A nanobody against Arabidopsis THO6

The starting design is a 119-residue nanobody that cannot be placed with confidence anywhere on its target, THO complex subunit 6 (THO6) of Arabidopsis thaliana. All structures and binding changes here come from a computational model's assessment of predicted interfaces, not from measurement.

Target: MYGDATNWNEDEYRESILKEREIETRTVFRTAWAPPARISNPDAFVVASSDGTLAFHSLNSLVSQSASFGYSKGQDVMVAEPERVVRAHEGPAYDVKFYGEDEDALLLSCGDDGRVRGWKWREFAESDVSLHLKENHLKPLLELINPQHKGPWGALSPMPEINAMSVDPQSGSVFTAAGDSCAYCWDVESGKIKMTFKGHSDYLHTVVSRSSASQILTGSEDGTARIWDCKTGKCVKVIGSQDKKSRLRVSSMALDGSESWLVCGQGKNLALWNLPASECVQTIPIPAHVQDVMFDEKQILTVGAEPLLRRFDLNGALLSQIHCAPCSVFSISLHPAGVVAVGGYGGIVDVISQFGSHLCTFRSSSL

Starting design: DVQLVESGGGLVQAGGSLRLSCAASGFTFSSYAMYWGRQAPGKGREWVSGISYRGSSTAYASSVKGRFTISRDNAKNTLYLQMNNLKPEDTALYYCARWLSGTYPFDYWGQGTQVTVSS

In silico complex, binder last:
């Protein structure tokens, strides 16, 4: 019996090939250390991936698994099973944050589907993922949905994605950076928008809260960062060079503990600002596009489109440079004990001690 | 130059189907939300459907919801509209449009492709 060409389904074959490529090119967009933040030995953290999943991992378990395999970096990366996994979004999950500081915290995620979803961390971390009901319906306790916008001819925008979140511990507000060029302040309890921050001319990559001044800072594809008054929603300062020769997106931002120093990842540069002086004090060239930044006290950590974690002082001097297993790194997560998790291309996460040694390297297995 | 070129229109009987395409060039297609609009003879323009730049979010006018499906292939720089169960009132010039960003309206649209639905 022979087949004929009309029984062959090109779309099913193409979809099968695309699925295989997605698995091979999966990306970790964000890692986050779970509460309580005061644990002297960091253990639990969450991985948000391009397949829309959130995966909980235990560092203790990972280190045990890694020891049985013999640690190795790069292409021979251990595939680790998460302690828990949930499909949080249709499309990529871009960011995770914890709302609260203890085991009663909410695990928040945001993604390409324009939603923030939240789970009680205790239930997420303690639930038995082997149960069919939990796999099918570990339902979020919370869902925040981006607004759609009216345009000409009665057009209604598609749901704008949410690229980043920030939680202001002082106010308890959640802020989102959205693909509609706006940031939003949300009342988590009611699920309603309390404030809209409108003024950027292109989508937002990042948002950072500045609790001491009741402000947020946003970084945009339009080449600027902006500082906003949370009480009025008005832009109080535009940072960067939207007027200058080249528009370089502001991909990431961080404040130091005093909230007086701001570092911006912009193209292939770190720009260090002293906010009280309204002055760019330093520009540090980076060989690759900057994808995440943060402060470790007075030091700047950065990752980008290269397999390196770099550390600088406020004068721009390179203090250390550590090779990372992902060839492109999208996330830095620092635990108070000094342990760093980085994640990126290939679904790969590196966990690095305070002294720069690799504690484990793994590919997060998901659904 | 930004260019949006529609194709796939034609004459079809009521209840039939058509698939429209919009070939985009002159810009980074994957960075923009895209829309289909239409204009029936003697009437104003109306929007039909929109899709986010990654394709993860779609929106439809109530008159076409459930019958039309918007999609995009960012590798081919092409926007699609699958139109099923067509009705005579769907007769219109169909055009694709680029949404500039978030809250900012369309900045470019194509010349359109005619869809005529006979009873």
């Amino acid at each position: 019996m022979y087949g004929d060409a009309t029984n062959w389904n090109e779309d099913e074959y193409r979809e099968s090939i695309l699925k295989e490529r997605e698995i091979e090119t999966r990306t970790v967009f964000r890692t986050a250390w779970a509460p309580p933040a005061r644990i002297s030995n960091p253990d639990a953290f969450v991985v948000a991936s391009s397949d829309g999943t959130l995966a909980f991992h235990s560092l203790n378990s990972l280190v045990s698994q890694s020891a049985s395999f013999g640690y190795s970096k790069g292409q021979d990366v251990m595939v680790a099973e998460p302690e828990r996994v949930v499909r949080a979004h249709e499309g990529p999950a871009y960011d995770v944050k914890f709302y609260g500081e203890d085991e009663d915290a909410l695990l928040l995620s945001c993604g390409d589907d324009g939603r923030v979803r939240g789970w009680k961390w205790r239930e997420f971390a303690e639930s038995d993922v082997s149960l069919h009901l939990k796999e099918n319906h570990l339902k979020p306790l919370l869902e925040l949905i981006n607004p759609q916008h009216k345009g000409p001819w009665g057009a209604l925008s598609p749901m704008p994605e949410i690229n980043a979140m920030s939680v202001d511990p002082q106010s308890g507000s959640v802020f989102t950076a959205a693909g509609d060029s706006c940031a939003y302040c949300w009342d988590v309890e009611s699920g309603k928008i309390k404030m809209t921050f409108k003024g950027h001319s292109d989508y937002l990559h990042t948002v950072v809260s500045r609790s001491s001044a009741s402000q947020i800072l946003t970084g945009s594809e339009d080449g600027t960062a902006r500082i906003w008054d949370c009480k009025t929603g008005k832009c109080v300062k535009v940072i960067g060079s939207q007027d200058k020769k080249s528009r370089l997106r502001v991909s990431s931002m961080a404040l130091d503990g005093s909230e007086s120093w701001l570092v911006c990842g912009q193209g292939k540069n770190l720009a260090l600002w002293n906010l009280p002086a309204s002055e760019c004090v330093q520009t540090i060239p980076i060989p690759a596009h900057v994808q995440d930044v943060m402060f470790d006290e007075k030091q700047i950590l950065t990752v980008g489109a290269e397999p390196l974690l770099r550390r600088f002082d406020l004068n721009g001097a390179l203090l250390s440079q550590i090779h990372c297993a992902p060839c492109s790194v999208f996330s830095i997560s620092l635990h108070p004990a000094g342990v760093v998790a980085v994640g990126g291309y290939g679904g790969i996460v590196d966990v690095i001690s305070q002294f720069g040694s690799h504690l484990c390297t793994f590919r997060s297995s998901s659904l | 130059d930004v260019q949006l070129v529609e194709s796939g229109g034609g004459l079809v009987q009521a209840g039939g189907s058509l698939r429209l395409s919009c070939a985009a060039s002159g810009f980074t297609f994957s960075s923009y939300a895209m829309y289909w609009g239409r204009q029936a003879p003697g009437k104003g323009r109306e929007w039909v459907s929109g899709i986010s730049y990654r394709g993860s979010s779609t929106a439809y006018a109530s008159s076409v919801k459930g019958r039309f499906t918007i999609s995009r292939d960012n590798a081919k720089n092409t926007l699609y509209l699958q139109m099923n169960n067509l009705k005579p009132e769907d007769t219109a010039l169909y055009y694709c449009a680029r949404w500039l960003s978030g809250t900012y309206p369309f900045d470019y649209w194509g010349q359109g492709t005619q869809v005529t639905v006979s009873s």

Numbering runs sequentially along each chain and follows no antibody scheme. Mutations are always in the binder, and target residues are marked as such.

1. Given p.Arg54Phe in CDR2 and p.Thr103Gln in CDR3, the model expects binding as poor as the starting design's. Trading a positive charge for an aromatic ring and lengthening a polar side chain leaves the placement unresolved. The starting design remains the current lead.

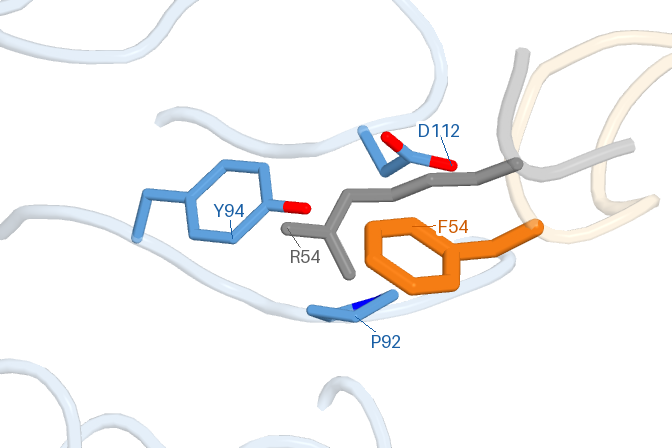
p.Arg54Phe with target Pro92, Tyr94 and Asp112, showing the old side chain in gray, the new one in orange and target residues in blue. In every panel, a dashed line is a polar contact in that particular model; the text goes by what most predictions agree on, which may be fewer bonds.

2. The binder bearing p.Ser31Arg in CDR1, p.Arg54Ser and p.Thr103Glu is predicted to engage the target as weakly as the current lead does. An arginine effectively moves between loops and CDR3 gains an acid, but no credible binding mode emerges. The variant is dropped.

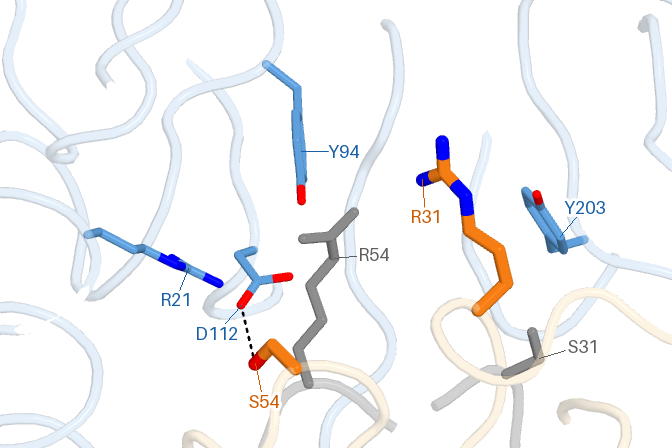
p.Arg54Ser and p.Ser31Arg with target Arg21, Tyr94, Asp112 and Tyr203.

3. Carrying p.Ser57Phe in CDR2 and p.Trp99Leu in CDR3, the binder is unchanged in its poor predicted binding. Adding a ring to one loop and removing one from another yields no dependable contacts, and neither mutation is kept.

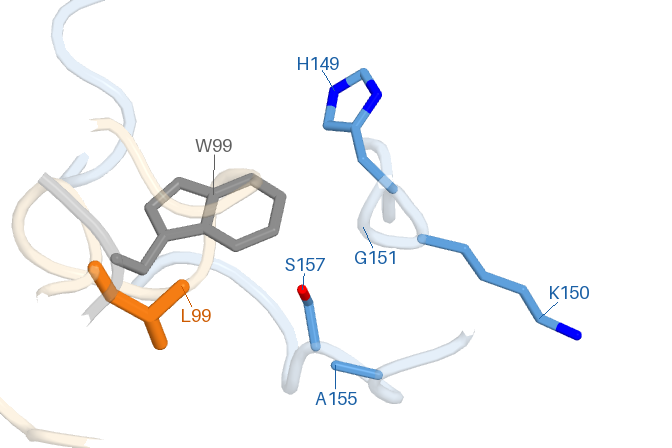
p.Trp99Leu with target His149, Lys150, Gly151, Ala155 and Ser157.

4. Given p.Arg54Ser and p.Ser56Arg, the model expects binding as poor as before. Shifting the positive charge two places along CDR2 does not settle the nanobody onto a site, and the current lead stands.

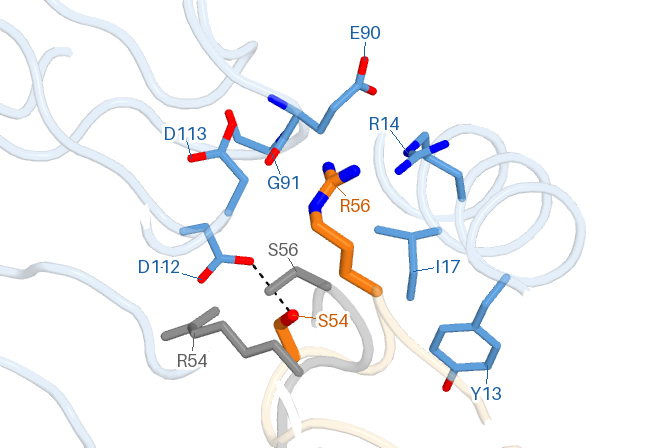
p.Ser56Arg and p.Arg54Ser with target residues including Arg14, Glu90, Asp112 and Asp113.

5. The binder bearing p.Arg54Ser and p.Ala59Tyr, both in CDR2, is predicted to engage as weakly as the current lead does. It nevertheless becomes the current lead, so both mutations carry forward. Its placement is still uncertain, and no contact shows an advantage for either.

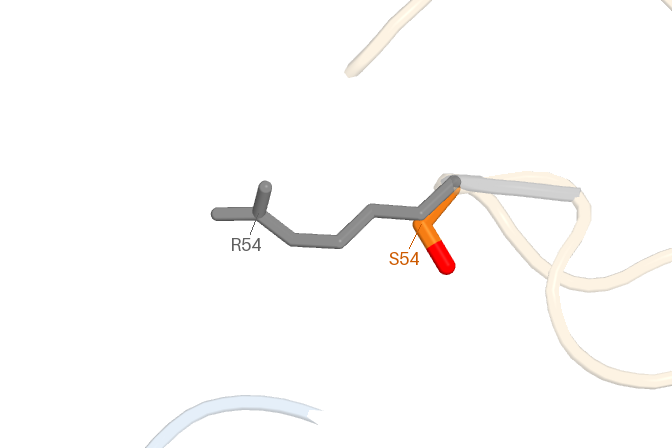
p.Arg54Ser, with the old binder laid onto the new pose and no target residue near enough to draw.

6. Carrying p.Ser31Arg, p.Ser57Arg and p.Thr103Asp, the binder is essentially unchanged in predicted binding. A new charge in each of the three loops still leaves the interface undefined, and the variant is set aside.

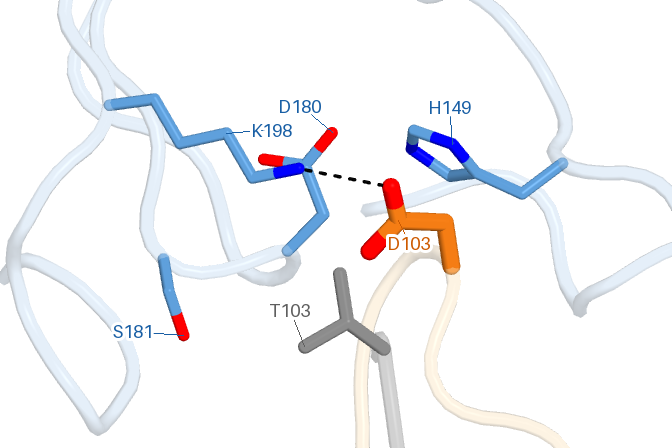
p.Thr103Asp with target His149, Asp180, Ser181 and Lys198.

7. Given p.Ser31Arg and p.Tyr104Glu, the model expects improved binding, and this variant becomes the current lead. CDR1 gains a positive charge while CDR3 exchanges a ring for an acid. The placement remains too doubtful for contacts to explain the gain, and Arg31 brings no evident benefit in the earlier combinations.

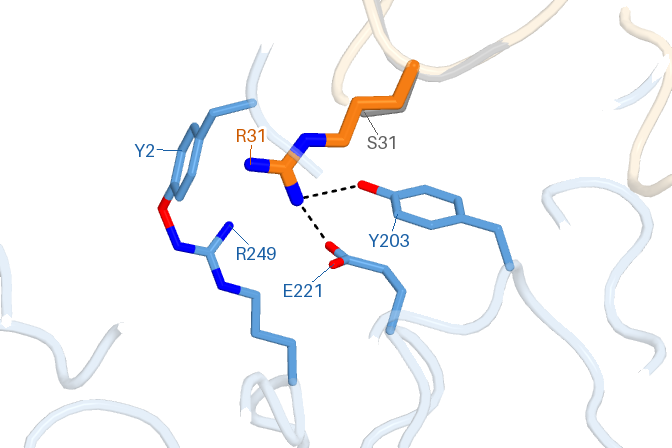
p.Ser31Arg with target Tyr2, Tyr203, Glu221 and Arg249, the old binder laid onto the new pose.

8. The binder bearing p.Arg31Phe and p.Ala33Leu in CDR1, with p.Tyr53Leu in CDR2, is predicted to engage less tightly than the current lead does. All three make the loops more hydrophobic, but without a reliable structure the cause is unknown. None is kept.

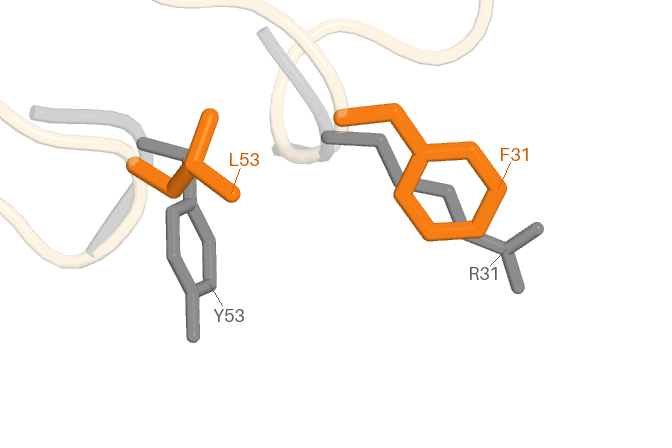
p.Arg31Phe and p.Tyr53Leu, with the old binder laid onto the new pose and no target residue near enough to draw.

9. Carrying p.Gly50Ser and p.Ser57Arg in CDR2, with p.Thr103Asp, p.Glu104Tyr and p.Pro105Glu in CDR3, the binder is improved in predicted binding and becomes the current lead. A credible interface now appears. Arg57 forms a salt bridge with target Asp112 and a hydrogen bond to its backbone, while Ser50 bonds to the backbone of target Leu156. The restored Tyr104 grazes target Pro152, Glu105 grazes target Pro152 and Trp153, and Asp103 has no consistent partner. Pairing arginine with an acidic loop plausibly helps, yet Arg57 and Asp103 also occur in variant 6 without a gain, so the credit belongs to the combination.

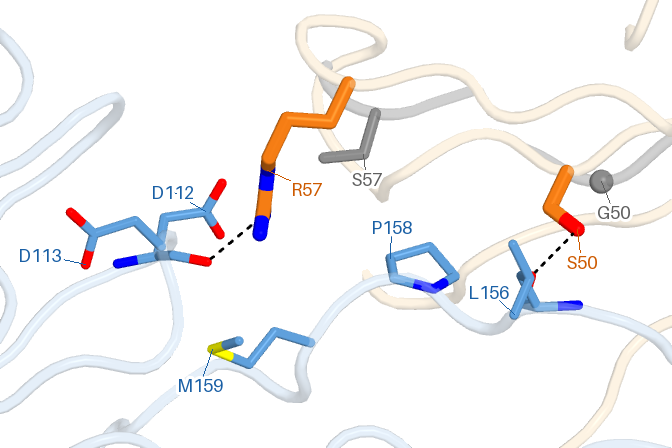
p.Ser57Arg and p.Gly50Ser with target Asp112, Asp113, Leu156, Pro158 and Met159.

10. Given p.Ala33Tyr, p.Ser50Gly, p.Ser62Asp, p.Leu100Ser and p.Ser101Lys, the model expects slightly improved binding, making this the current lead. In CDR3, position 101 gives up its hydrogen bond to target His149 for a salt bridge with target Asp202, while position 100 loses its contact with that acid. Tyr33 rests against target Pro158, as alanine does, and Gly50 and framework Asp62 make no lasting contact. The pose shifts: binder Tyr35 takes over from Ser50 in bonding to the target Leu156 backbone, and binder Arg31 pairs with target Glu221 but nears the like charge of target Arg249. Binder Tyr32 loses its hold on target Asp202 and Tyr203. These offsetting changes may be why the gain is small.

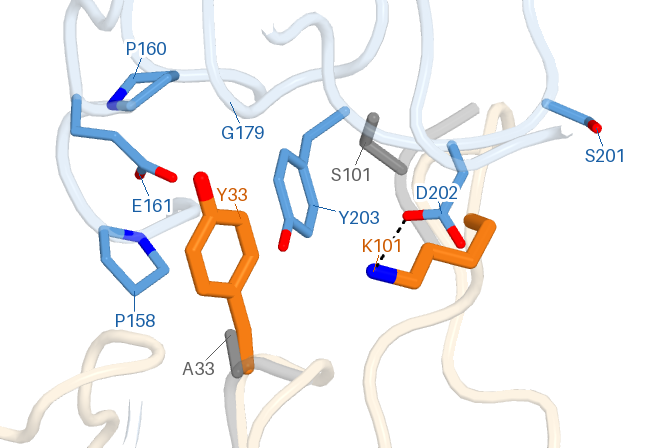
p.Ser101Lys and p.Ala33Tyr with target residues including Pro158, Glu161, Asp202 and Tyr203, the old binder laid onto the new pose.

11. The binder bearing p.Tyr33His and p.Ser100His is predicted to engage less tightly than the current lead does. His33 keeps the contact with target Pro158, and His100 only brushes target Ser201. Neighboring binder Lys101 loses its packing and salt bridge with target Asp202, a plausible cost that new hydrogen bonds from binder Tyr53 to target Tyr94 and Asp112 apparently do not repay. The variant is dropped.

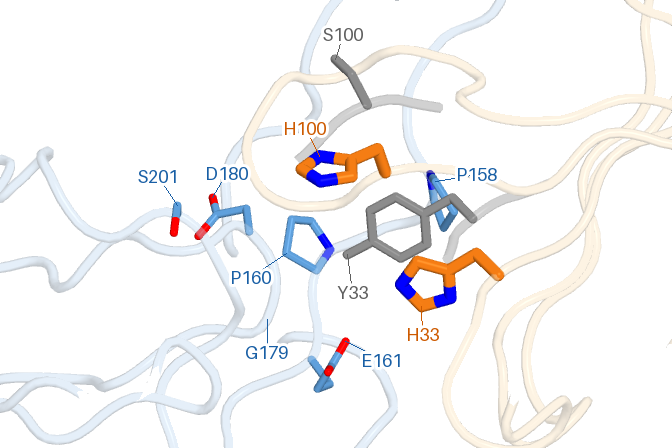
p.Tyr33His and p.Ser100His with target residues including Pro158, Glu161, Asp180 and Ser201.

12. Carrying p.Ser52Leu and p.Tyr53His in CDR2, with p.Phe106Leu in CDR3, the binder is severely impaired in predicted binding. Leu52 meets target Pro158 more fully than serine does, but His53, though still against target Glu161, lacks tyrosine's hydrogen bond to the target Gly179 backbone. Leu106 retains target Pro152 and Trp153 but no longer reaches target Ala155. Binder Tyr35 also loses that alanine, and binder Trp47 stops packing against target Trp153. A looser fit around this nonpolar target loop may explain the loss, although no mutation is isolated. The current lead stands.

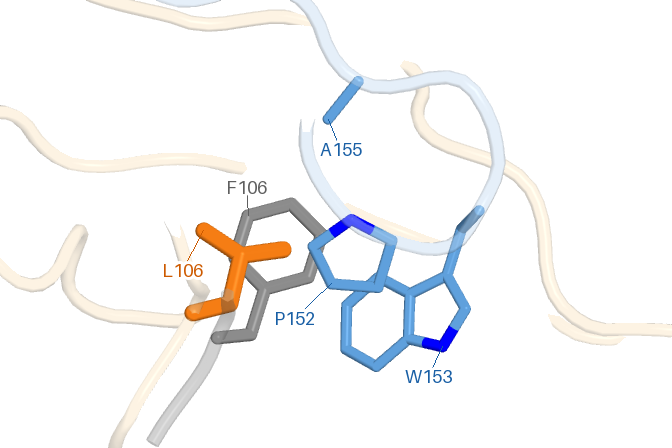
p.Phe106Leu with target Pro152, Trp153 and Ala155.

13. Given p.Ser30Arg and p.Tyr35Leu in CDR1, the model expects roughly unaltered binding. Leu35 forfeits tyrosine's packing against target Ala155 and Pro158, and has no hydroxyl for the target Leu156 backbone. Position 30, previously unengaged, gains a salt bridge with target Glu15. The effects may cancel, or both may be small. Neither mutation is kept.

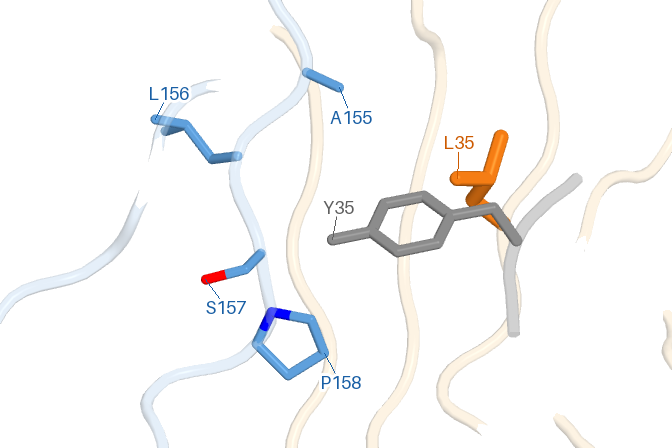
p.Tyr35Leu with target Ala155, Leu156, Ser157 and Pro158.

14. The binder bearing p.Arg31Tyr, p.Tyr33His and p.Ser52Lys is predicted to engage more tightly than the current lead does, and replaces it. Where Ser52 merely skims target Pro158, the long, positive Lys52 forms salt bridges with target Asp112 and Glu161 and hydrogen bonds to the backbones of target Asp112 and Met159. Tyr31 gives up arginine's bonds to target Tyr203 and Glu221 but removes the like charge near target Arg249. His33 stays against target Pro158, while binder Tyr53 and Ser54 lose hydrogen bonds to target Gly179 and Asp112, respectively. Lys52 seems the likeliest contributor, though it is never tested alone.

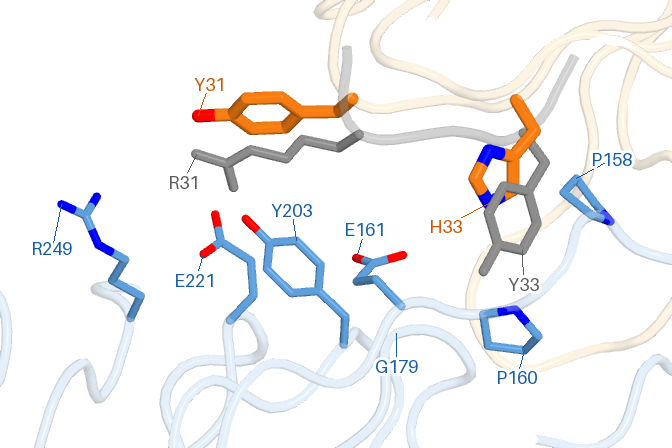
p.Arg31Tyr and p.Tyr33His with target residues including Pro158, Tyr203, Glu221 and Arg249.

15. Carrying p.Lys101Arg, the binder is about unchanged in predicted binding. Arginine keeps the salt bridge with target Asp202, adds one with target Glu221 and lies against target Tyr203. The extra contacts bring no clear benefit, suggesting that either positive side chain serves here. Lys101 stays.

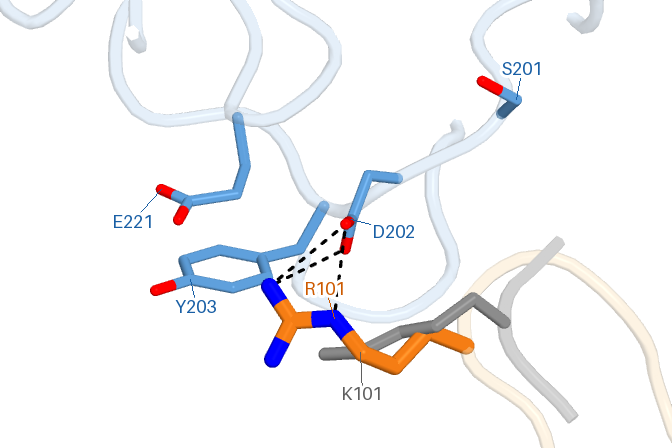
p.Lys101Arg with target Ser201, Asp202, Tyr203 and Glu221.

The best design overall is variant 14. It is predicted to bind far better than the starting design, with moderate confidence in its interface.

Final design: DVQLVESGGGLVQAGGSLRLSCAASGFTFSYYHMYWGRQAPGKGREWVSGIKYSGSRTYYADSVKGRFTISRDNAKNTLYLQMNNLKPEDTALYYCARWSKGDYEFDYWGQGTQVTVSS

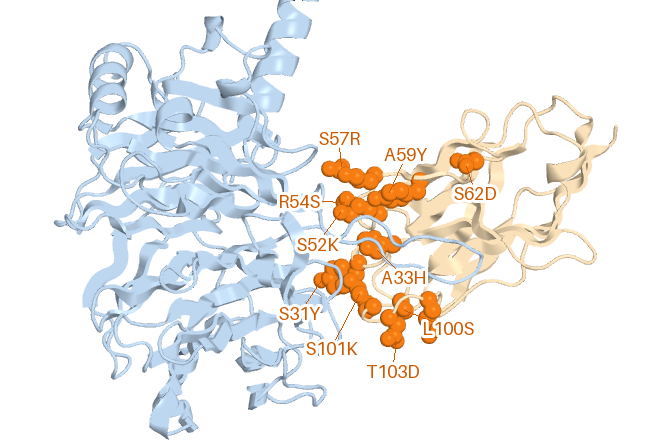
The whole final complex, with the target in pale blue, the binder in pale orange and side chains that differ from the start as orange spheres.

The predictions favor an aromatic surface around the target loop from Pro152 to Pro158. Target Trp153 is enclosed by binder Arg45, Trp47, Tyr95 and Trp109 from the framework, together with Ala97 and Phe106 from CDR3, so the framework is part of the binding site. Binder His33, Tyr35 and Tyr59 surround target Pro158, and the tyrosines also hydrogen-bond to the target backbone. Binder Trp99 covers target Gly151 and Ser157, while binder Tyr104 meets target His149 and Lys198.

Around that core, the predictions favor long, positive side chains facing the target's acids: lysine at binder position 52 for target Asp112 and Glu161, arginine at 57 for target Glu90 and Asp113, and lysine or arginine at 101 for target Asp202. They disfavor combinations that loosen the packing around target Trp153 and Ala155 or break the salt bridge to target Asp202, and added contacts alone do not ensure a gain. Only the exchange at 101 is tested singly, so the other preferences remain inferences from grouped mutations and modelled contacts.